Editing a minibinder against an HMA domain-containing protein

The starting design was a minibinder of 64 residues, modelled against an HMA domain-containing protein from Cellulomonadaceae. Every structure and outcome described here came from computation, with nothing measured in an assay.

Target sequence: MFRSVAGGTPGGRSQGRVVGEPRSARPYAHPVPSYRVRVVPGVLHRGVDPAAVLPAAIEAAGERTTVEAGTVEVVRGEPRITVRYEALDDQTASDVGRAVVARVGELVVVETSRVTRRSGARWYPMR

Starting design: QLTLTVVFDAIPKTKEEKEKMIEKLKKAIKEIEEYFKNNGEPSKALEFFLKQVEYFLKKLEKQQ

Predicted starting complex, target first:
């Protein structure tokens, strides 16, 4: 309720407000760390459609957190998929990565997998 | 020696973003087709890559 109109009040100096924070123009609102899980898929399990693999990986991460991107690559003849996602800390990120690897492993033999954390322009391994 | 990468936004949010992604996927398929034309049968890795790209293209076109 507010009835007291600012113009009717004698000057209080309870200091200012933090009104100096424009809400929409601040690029500094809570950045959430980015992580990625990278998987090299091997042999498909019997009856599995290869087209299902990256979508399943994206879905598994998306059930747990915000997915930023999915990537498919062939690097020197080796296929790999990557899901980039947000997490507040390394433990949560590892849990998400493990869920993605488990889901992909239902579809293919997982040959390798790795979770990394972004710092600046680089990605660093986690245990 | 072939290296190809396609990055998908998890969900294109606008019609323009969707159309750009569709064109990117079509371009990737065309590059792969040119590679086969010049280099013979695809490897299993390249077939896997192609299947992912084709899936997402079909999905995006179906949502239009």
């Amino acid at each position: 309720m507010f009835r007291s109109v600012a113009g009717g009040t004698p000057g209080g100096r309870s200091q200012g407000r933090v009104v100096g924070e424009p809400r929409s123009a601040r690029p500094y609102a809570h950045p959430v760390p980015s992580y990625r899980v990278r998987v090299v898929p091997g042999v498909l399990h019997r009856g599995v459609d290869p087209a299902a693999v990256l979508p399943a990986a994206i879905e598994a991460a998306g059930e747990r957190t915000t997915v930023e991107a999915g990537t498919v690559e062939v690097v020197r003849g080796e296929p790999r998929i990557t899901v980039r996602y947000e997490a507040l800390d390394d433990q949560t990120a590892s849990d998400v990565g493990r869920a993605v690897v488990a889901r992909v492993g239902e579809l293919v033999v997982v040959e390798t997998s790795r979770v990394t954390r972004r710092s600046g322009a680089r990605w660093y391994p986690m245990r | 020696q072939l290296t190809l990468t396609v990055v998908f936004d998890a969900i294109p949010k606008t019609k323009e973003e969707k159309e750009k992604m569709i064109e990117k996927l079509k371009k990737a398929i065309k590059e792969i087709e040119e590679y086969f034309k010049n280099n013979g049968e695809p490897s299993k890795a390249l077939e896997f890559f192609l299947k992912q790209v084709e899936y997402f293209l079909k999905k995006l076109e179906k949502q239009q």

The binder's first strand lay along a target strand, with Leu4, Val6 and Phe8 making backbone hydrogen bonds to the target's Val74, Val72 and Gly70. The binder's second helix covered the mostly hydrophobic surface beside that strand, running from Ala45 against the target's Pro79 to Phe56 against a target helix. Each candidate carried one edit to the binder and was compared with the incumbent, the best design up to that point.

Candidate 1 carried Phe48Leu, and with it the binder was expected to bind less tightly. Phe48, on the binder's second helix, had rested against the target's Pro41, Val53 and Ile81. The leucine variant could not be placed on the target with confidence, so its contacts were unknown. Leucine is hydrophobic but smaller, and it may have failed to span those residues as the flat ring did.

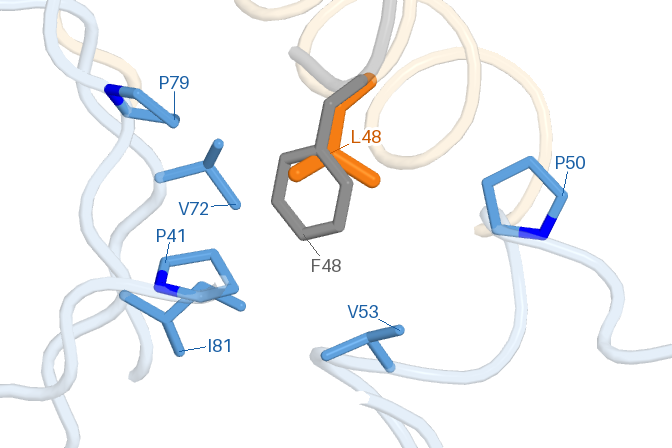
Phe48Leu near the target's Pro41, Val53 and Ile81, with the old side chain gray, the new one orange and target residues blue. The close-ups each come from a single predicted structure, whose polar contacts are dashed; the description keeps to bonds found in a majority of the models.

Candidate 2, Phe8Val, was predicted to be a stronger binder than the incumbent. In the binder's first strand, Phe8 had touched the target's Leu54, Gly70 and Val72. Valine gave up that packing but kept the backbone hydrogen bond to Gly70. Lost contacts could not explain a gain, though valine's preference for strands may have steadied the pairing. The edit was carried forward.

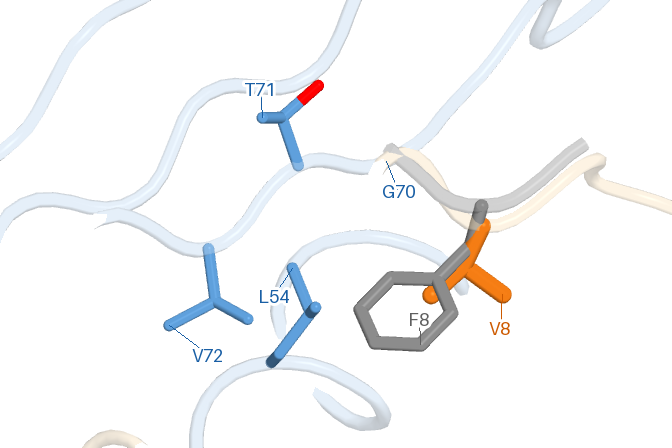
Phe8Val beside the target's Leu54, Gly70, Thr71 and Val72.

Candidate 3 introduced Val6Ile, and predicted recognition of the target deteriorated. Both residues, in the middle of the binder's strand, made the same backbone hydrogen bond to the target's Val72, so the contacts offered no explanation. Isoleucine also suits strands, but its extra carbon may have been awkward to accommodate here.

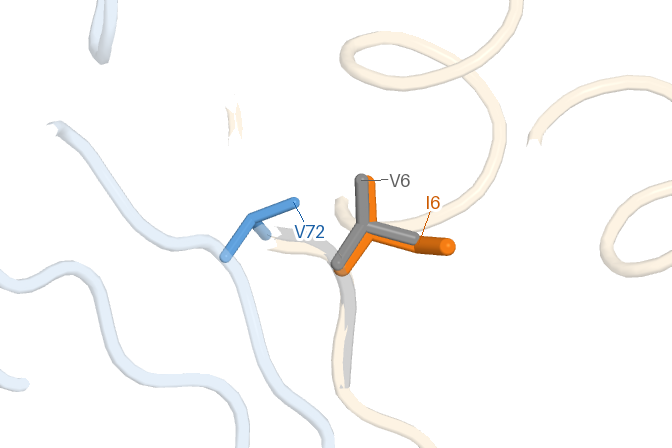
Val6Ile beside the target's Val72.

With Phe48Tyr, candidate 4 was expected to bind far less tightly. The packing of Phe48 against the target's Pro41, Val53 and Ile81 gave way to a model with no reliable placement. Tyrosine keeps the ring but adds a hydroxyl, which needs room and a hydrogen-bonding partner. Together with the leucine result, this suggested a hydrophobic site closely matched to phenylalanine.

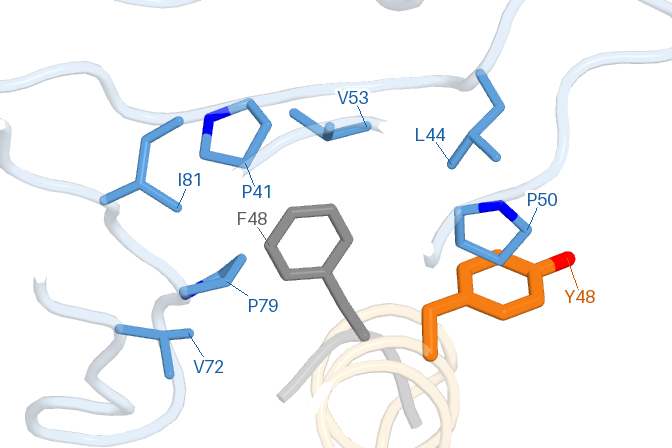
Phe48Tyr, with the variant laid onto the earlier design's pose, near the target's Pro41, Val53 and Ile81.

Candidate 5 repeated Phe48Leu, now in the design containing Val8, and was predicted to be a much weaker binder than the incumbent. Once again, exchanging the ring that met the target's Pro41, Val53 and Ile81 left the binder's position uncertain. The preference for phenylalanine thus held in both backgrounds.

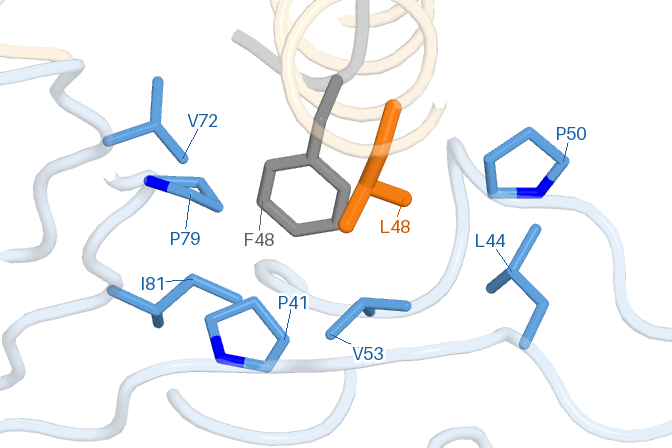
Phe48Leu among the target's Pro41, Leu44, Val53 and Ile81.

When candidate 6 introduced Ala10Met, predicted recognition improved. Ala10, in the loop after the binder's strand, had touched only the target's Val67. Methionine reached Ile58, Val67, Glu68 and Ala69, and its backbone formed a hydrogen bond with that of Glu68. The long, flexible side chain probably anchored the loop and prolonged the strand pairing, outweighing the loss of contact between the binder's Tyr55 and the target's Ala51. Met10 joined Val8 in the incumbent.

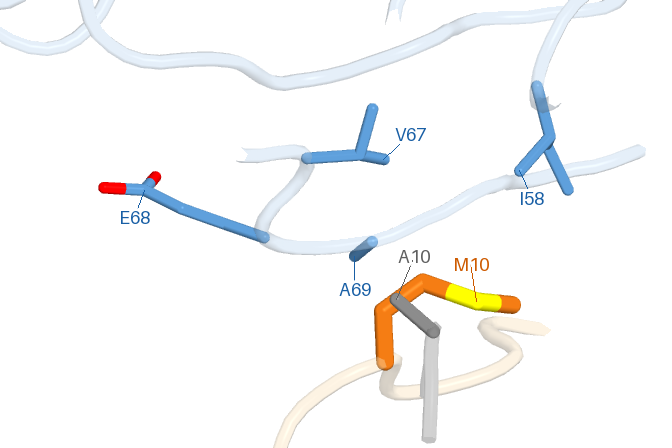
Ala10Met beside the target's Ile58, Val67, Glu68 and Ala69.

With Phe56Met, candidate 7 was expected to bind much less tightly. Phe56, on the binder's second helix, had covered Leu54, Pro55 and Ile58 of the target helix, whereas methionine only grazed Pro55. The binder's Met10 also lost its hydrogen bond to the target's Glu68 and its packing against Glu68 and Ala69. Since Phe56 and Met10 both met Ile58, the broad ring may have supported a shared hydrophobic cluster.

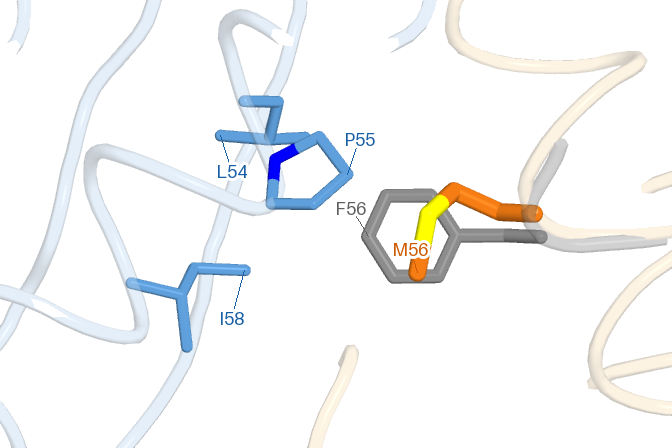
Phe56Met against the target's Leu54, Pro55 and Ile58.

Candidate 8, Leu4Ile, was predicted to be a weaker binder than the incumbent. The backbone hydrogen bond from this strand position to the target's Val74 survived. Farther along, however, the binder's Met10 lost its packing against the target's Val67 and Glu68, along with the hydrogen bond to Glu68. Moving the side-chain branch closer to the backbone may have shifted the strand enough to loosen its other end.

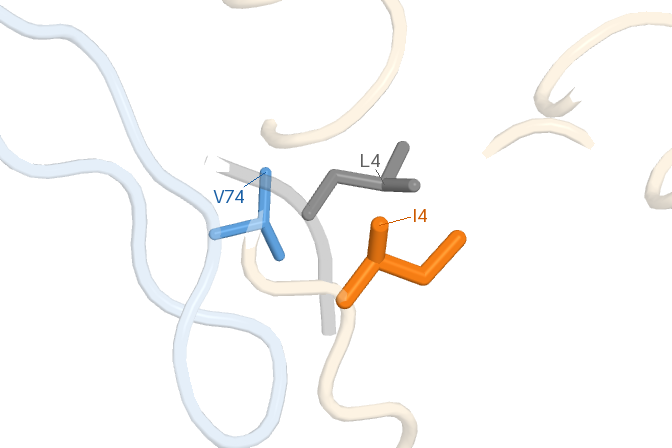
Leu4Ile beside the target's Val74.

Candidate 9 introduced Ala45Leu, and predicted recognition deteriorated sharply. In the incumbent, Ala45 of the binder's second helix sat against the target's Val74 and Pro79. With leucine, no dependable arrangement of the complex emerged. A methyl group in contact with the target can mark a place of close approach, and the larger side chain probably did not fit.

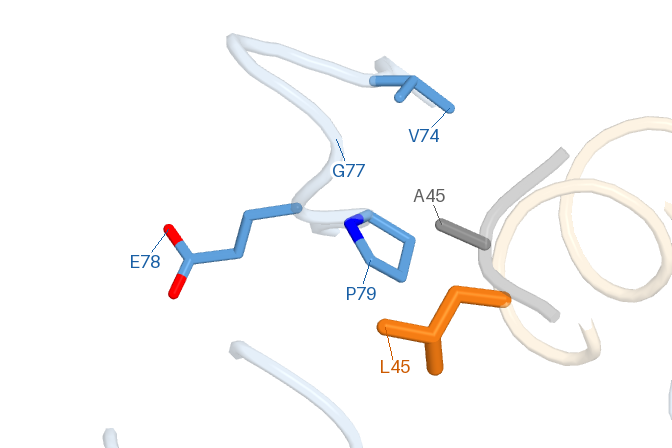
Ala45Leu near the target's Val74, Gly77, Glu78 and Pro79.

With Val6Asn, candidate 10 was expected to bind far less tightly. Val6 had paired through its backbone with the target's Val72, but the asparagine variant had no trustworthy position on the target. Asparagine is polar and a poor strand former. Given that isoleucine had also lost, though by less, the position seemed to need both valine's size and its hydrophobic, strand-favoring character.

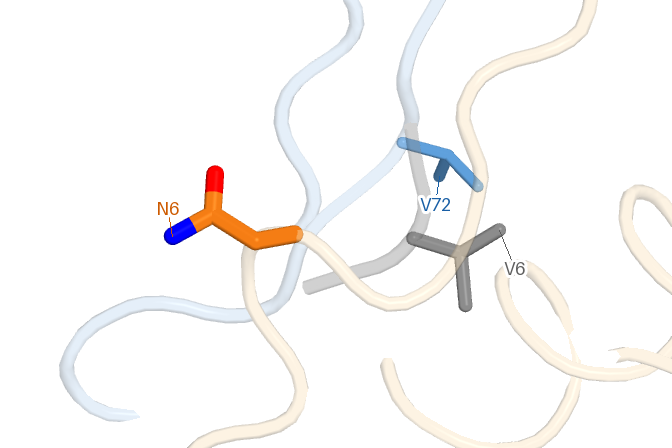
Val6Asn beside the target's Val72.

Candidate 11, Ala45Ile, was predicted to be a far weaker binder than the incumbent. Where alanine had nestled against the target's Val74 and Pro79, isoleucine left the docking unresolved, as leucine had. Isoleucine is also less comfortable in a helix, but leucine is a good helix former, so bulk was the likelier common cause.

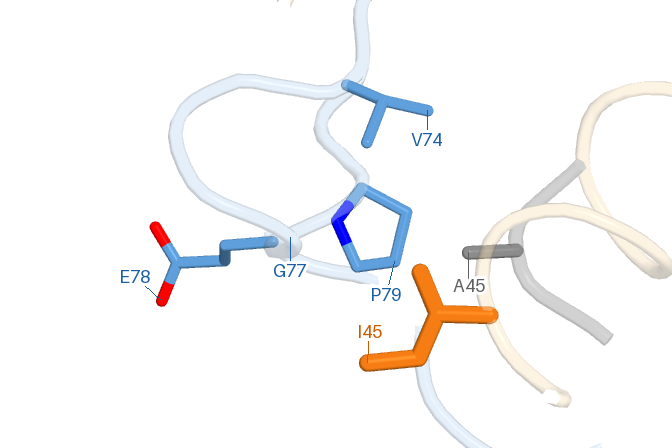
Ala45Ile near the target's Val74, Gly77, Glu78 and Pro79.

When candidate 12 introduced Lys51Glu, predicted recognition deteriorated greatly. Lys51, on the binder's second helix, had packed against the target's Pro50 and Ala51. Glutamate kept that packing but brought a negative charge close to the target's Asp49. With the packing partners unchanged, repulsion between the carboxylates was the most plausible explanation.

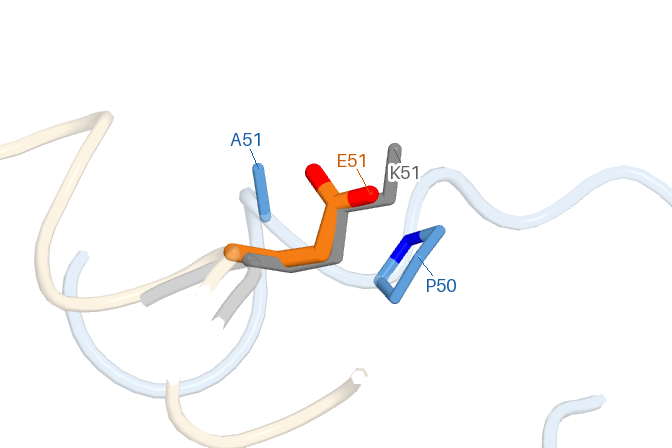
Lys51Glu beside the target's Pro50 and Ala51.

With Leu2Ala, candidate 13 was expected to bind less tightly. In the incumbent, Leu2 near the binder's amino terminus only brushed the target's Val74 and Arg76. Alanine made a backbone hydrogen bond with Arg76, while the binder's Thr3 lost its packing against the target's Val75. The new bond apparently did not compensate, although these small changes left the cause uncertain.

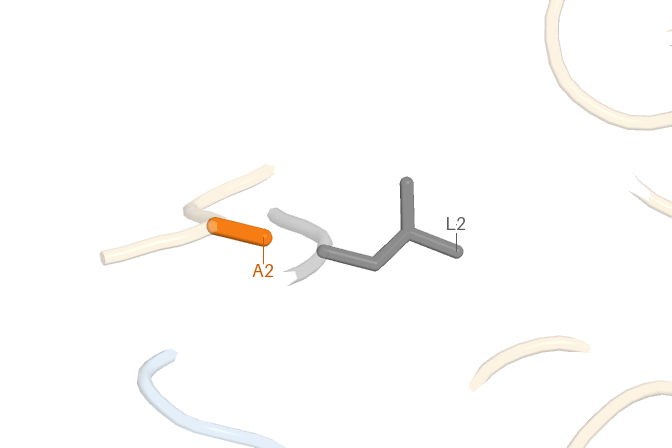
Leu2Ala, with no target residue close enough to be drawn.

Candidate 14, Met10His, was predicted to be a much weaker binder than the incumbent. Methionine had packed against the target's Ile58, Val67, Glu68 and Ala69 and bonded to the Glu68 backbone. Histidine held no consistent contact, and a new hydrogen bond from the binder's Thr3 to the target's Arg76 backbone did not rescue it. Alanine had probably been too short for this patch, and histidine too polar and rigid.

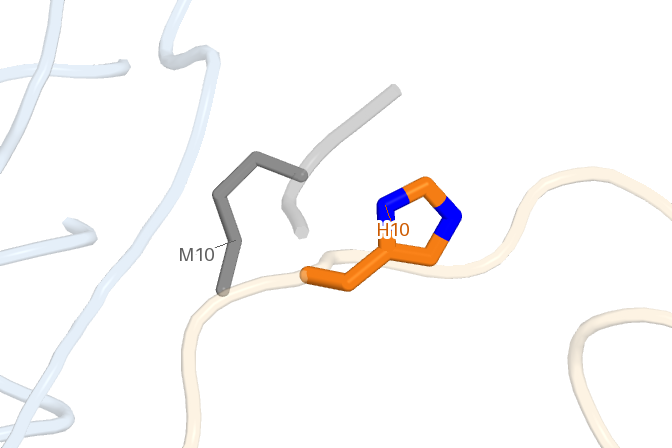
Met10His, with the old binder laid onto the new pose and no target residue close enough to be drawn.

Candidate 15 introduced Tyr55Glu, and predicted recognition fell steeply. The helix residue Tyr55 had lain against the target's Pro55, while glutamate touched the target's Ala51 instead. The binder's Phe48 gained contact with Pro50, but Thr5 lost its hydrogen bond to the target's Glu73, and Met10 lost both its Val67 packing and its Glu68 hydrogen bond. Aromatic rings pack well on proline, and removing this one may have let the whole binder shift.

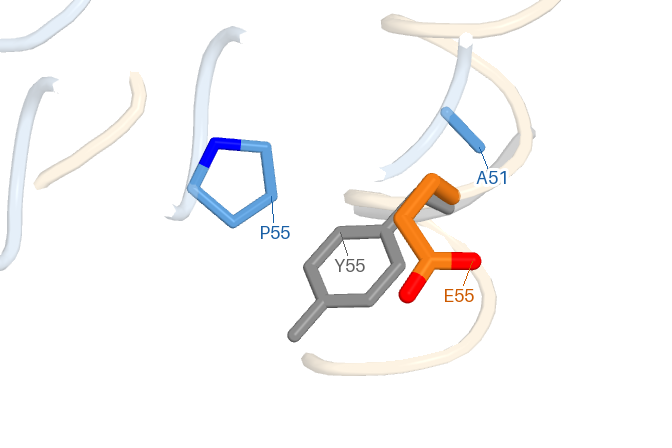
Tyr55Glu beside the target's Ala51 and Pro55.

With Phe49Asp, candidate 16 was expected to bind about as tightly as the incumbent. Phe49, on the binder's second helix, had packed against the target's Val72, Glu73 and Val74. Aspartate still touched Val72 and Glu73 and formed hydrogen bonds to the backbone of Glu73 and Val74. Elsewhere, the binder's Val6 and Ala45 gained packing against Val72 and Glu78 respectively, while Thr3 and Phe48 lost theirs against Val75 and Val72. Polar bonds to the strand edge seemed to offset the missing ring, and the incumbent kept Phe49.

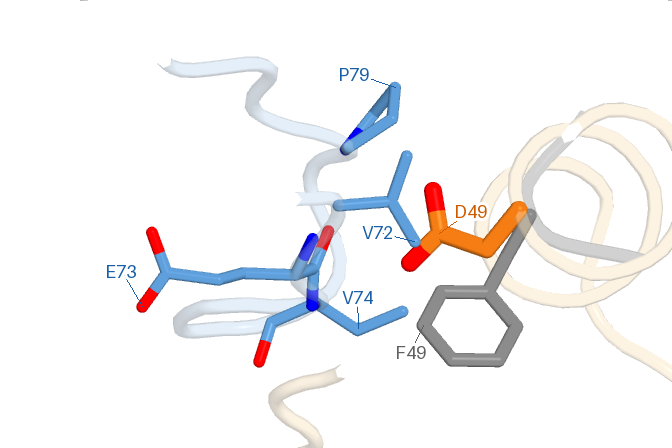
Phe49Asp beside the target's Val72, Glu73, Val74 and Pro79.

Candidate 17, Thr3Asp, was predicted to be a stronger binder than the incumbent. Thr3, just before the binder's strand, had packed against the target's Val75. Aspartate preserved that contact and added a hydrogen bond to the backbone of the target's Arg76. A carboxylate is a good acceptor for backbone amides, and it probably helped fasten this end of the pairing. The edit was carried forward.

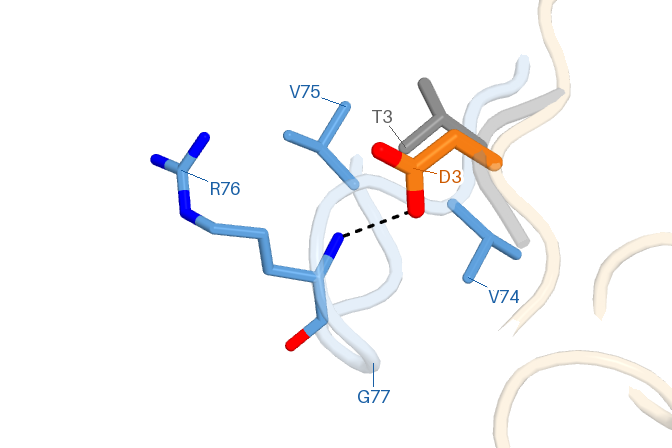
Thr3Asp near the target's Val74, Val75, Arg76 and Gly77.

When candidate 18 introduced Lys51Ala, predicted recognition continued essentially unaltered. Alanine packed against the target's Pro50 and Ala51 just as lysine had. The positive charge therefore appeared dispensable, which supported the reading that glutamate had suffered from repulsion by the target's Asp49. The incumbent retained Lys51.

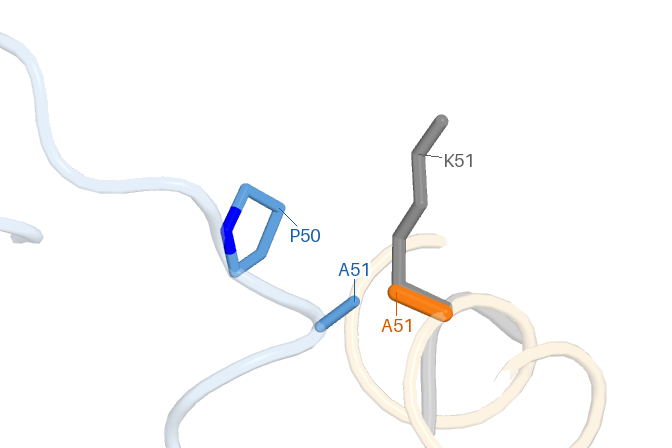
Lys51Ala beside the target's Pro50 and Ala51.

The best design overall was candidate 17, which combined Thr3Asp+Phe8Val+Ala10Met. It was predicted to bind far better than the starting design, and its interface was modelled with confidence.

Final design: QLDLTVVVDMIPKTKEEKEKMIEKLKKAIKEIEEYFKNNGEPSKALEFFLKQVEYFLKKLEKQQ

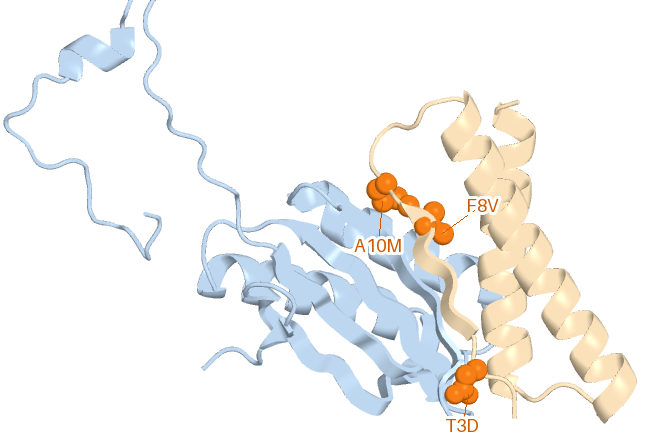
The whole final complex, with the target pale blue, the binder pale orange and the side chains that differ from the start shown as orange spheres.

The predictions favored a binder that paired its backbone with the target's Gly70, Val72 and Val74 and secured both ends of that strand. Along it, they preferred leucine at binder position 4 and valine at 6 and 8. At one end, aspartate at 3 reached the target's Arg76 backbone, with leucine preferred to alanine at 2. At the other, a long, flexible hydrophobic residue at 10 covered the target's Ile58 and Val67 to Ala69.

On the binder's helix, the predictions favored phenylalanine at 48 for the target's Pro41, Val53 and Ile81, phenylalanine at 56 for Leu54, Pro55 and Ile58, and tyrosine at 55 for Pro55. Position 45 did best with a small alanine against Val74 and Pro79. There was more freedom at 49, where aspartate matched phenylalanine, and at 51, where alanine matched lysine. The changes to avoid were bulk at 45, a smaller or hydroxylated residue at 48, loss of the rings at 55 and 56, isoleucine at 4 or 6, polar residues at 6 or 10, and a negative charge at 51 beside the target's Asp49.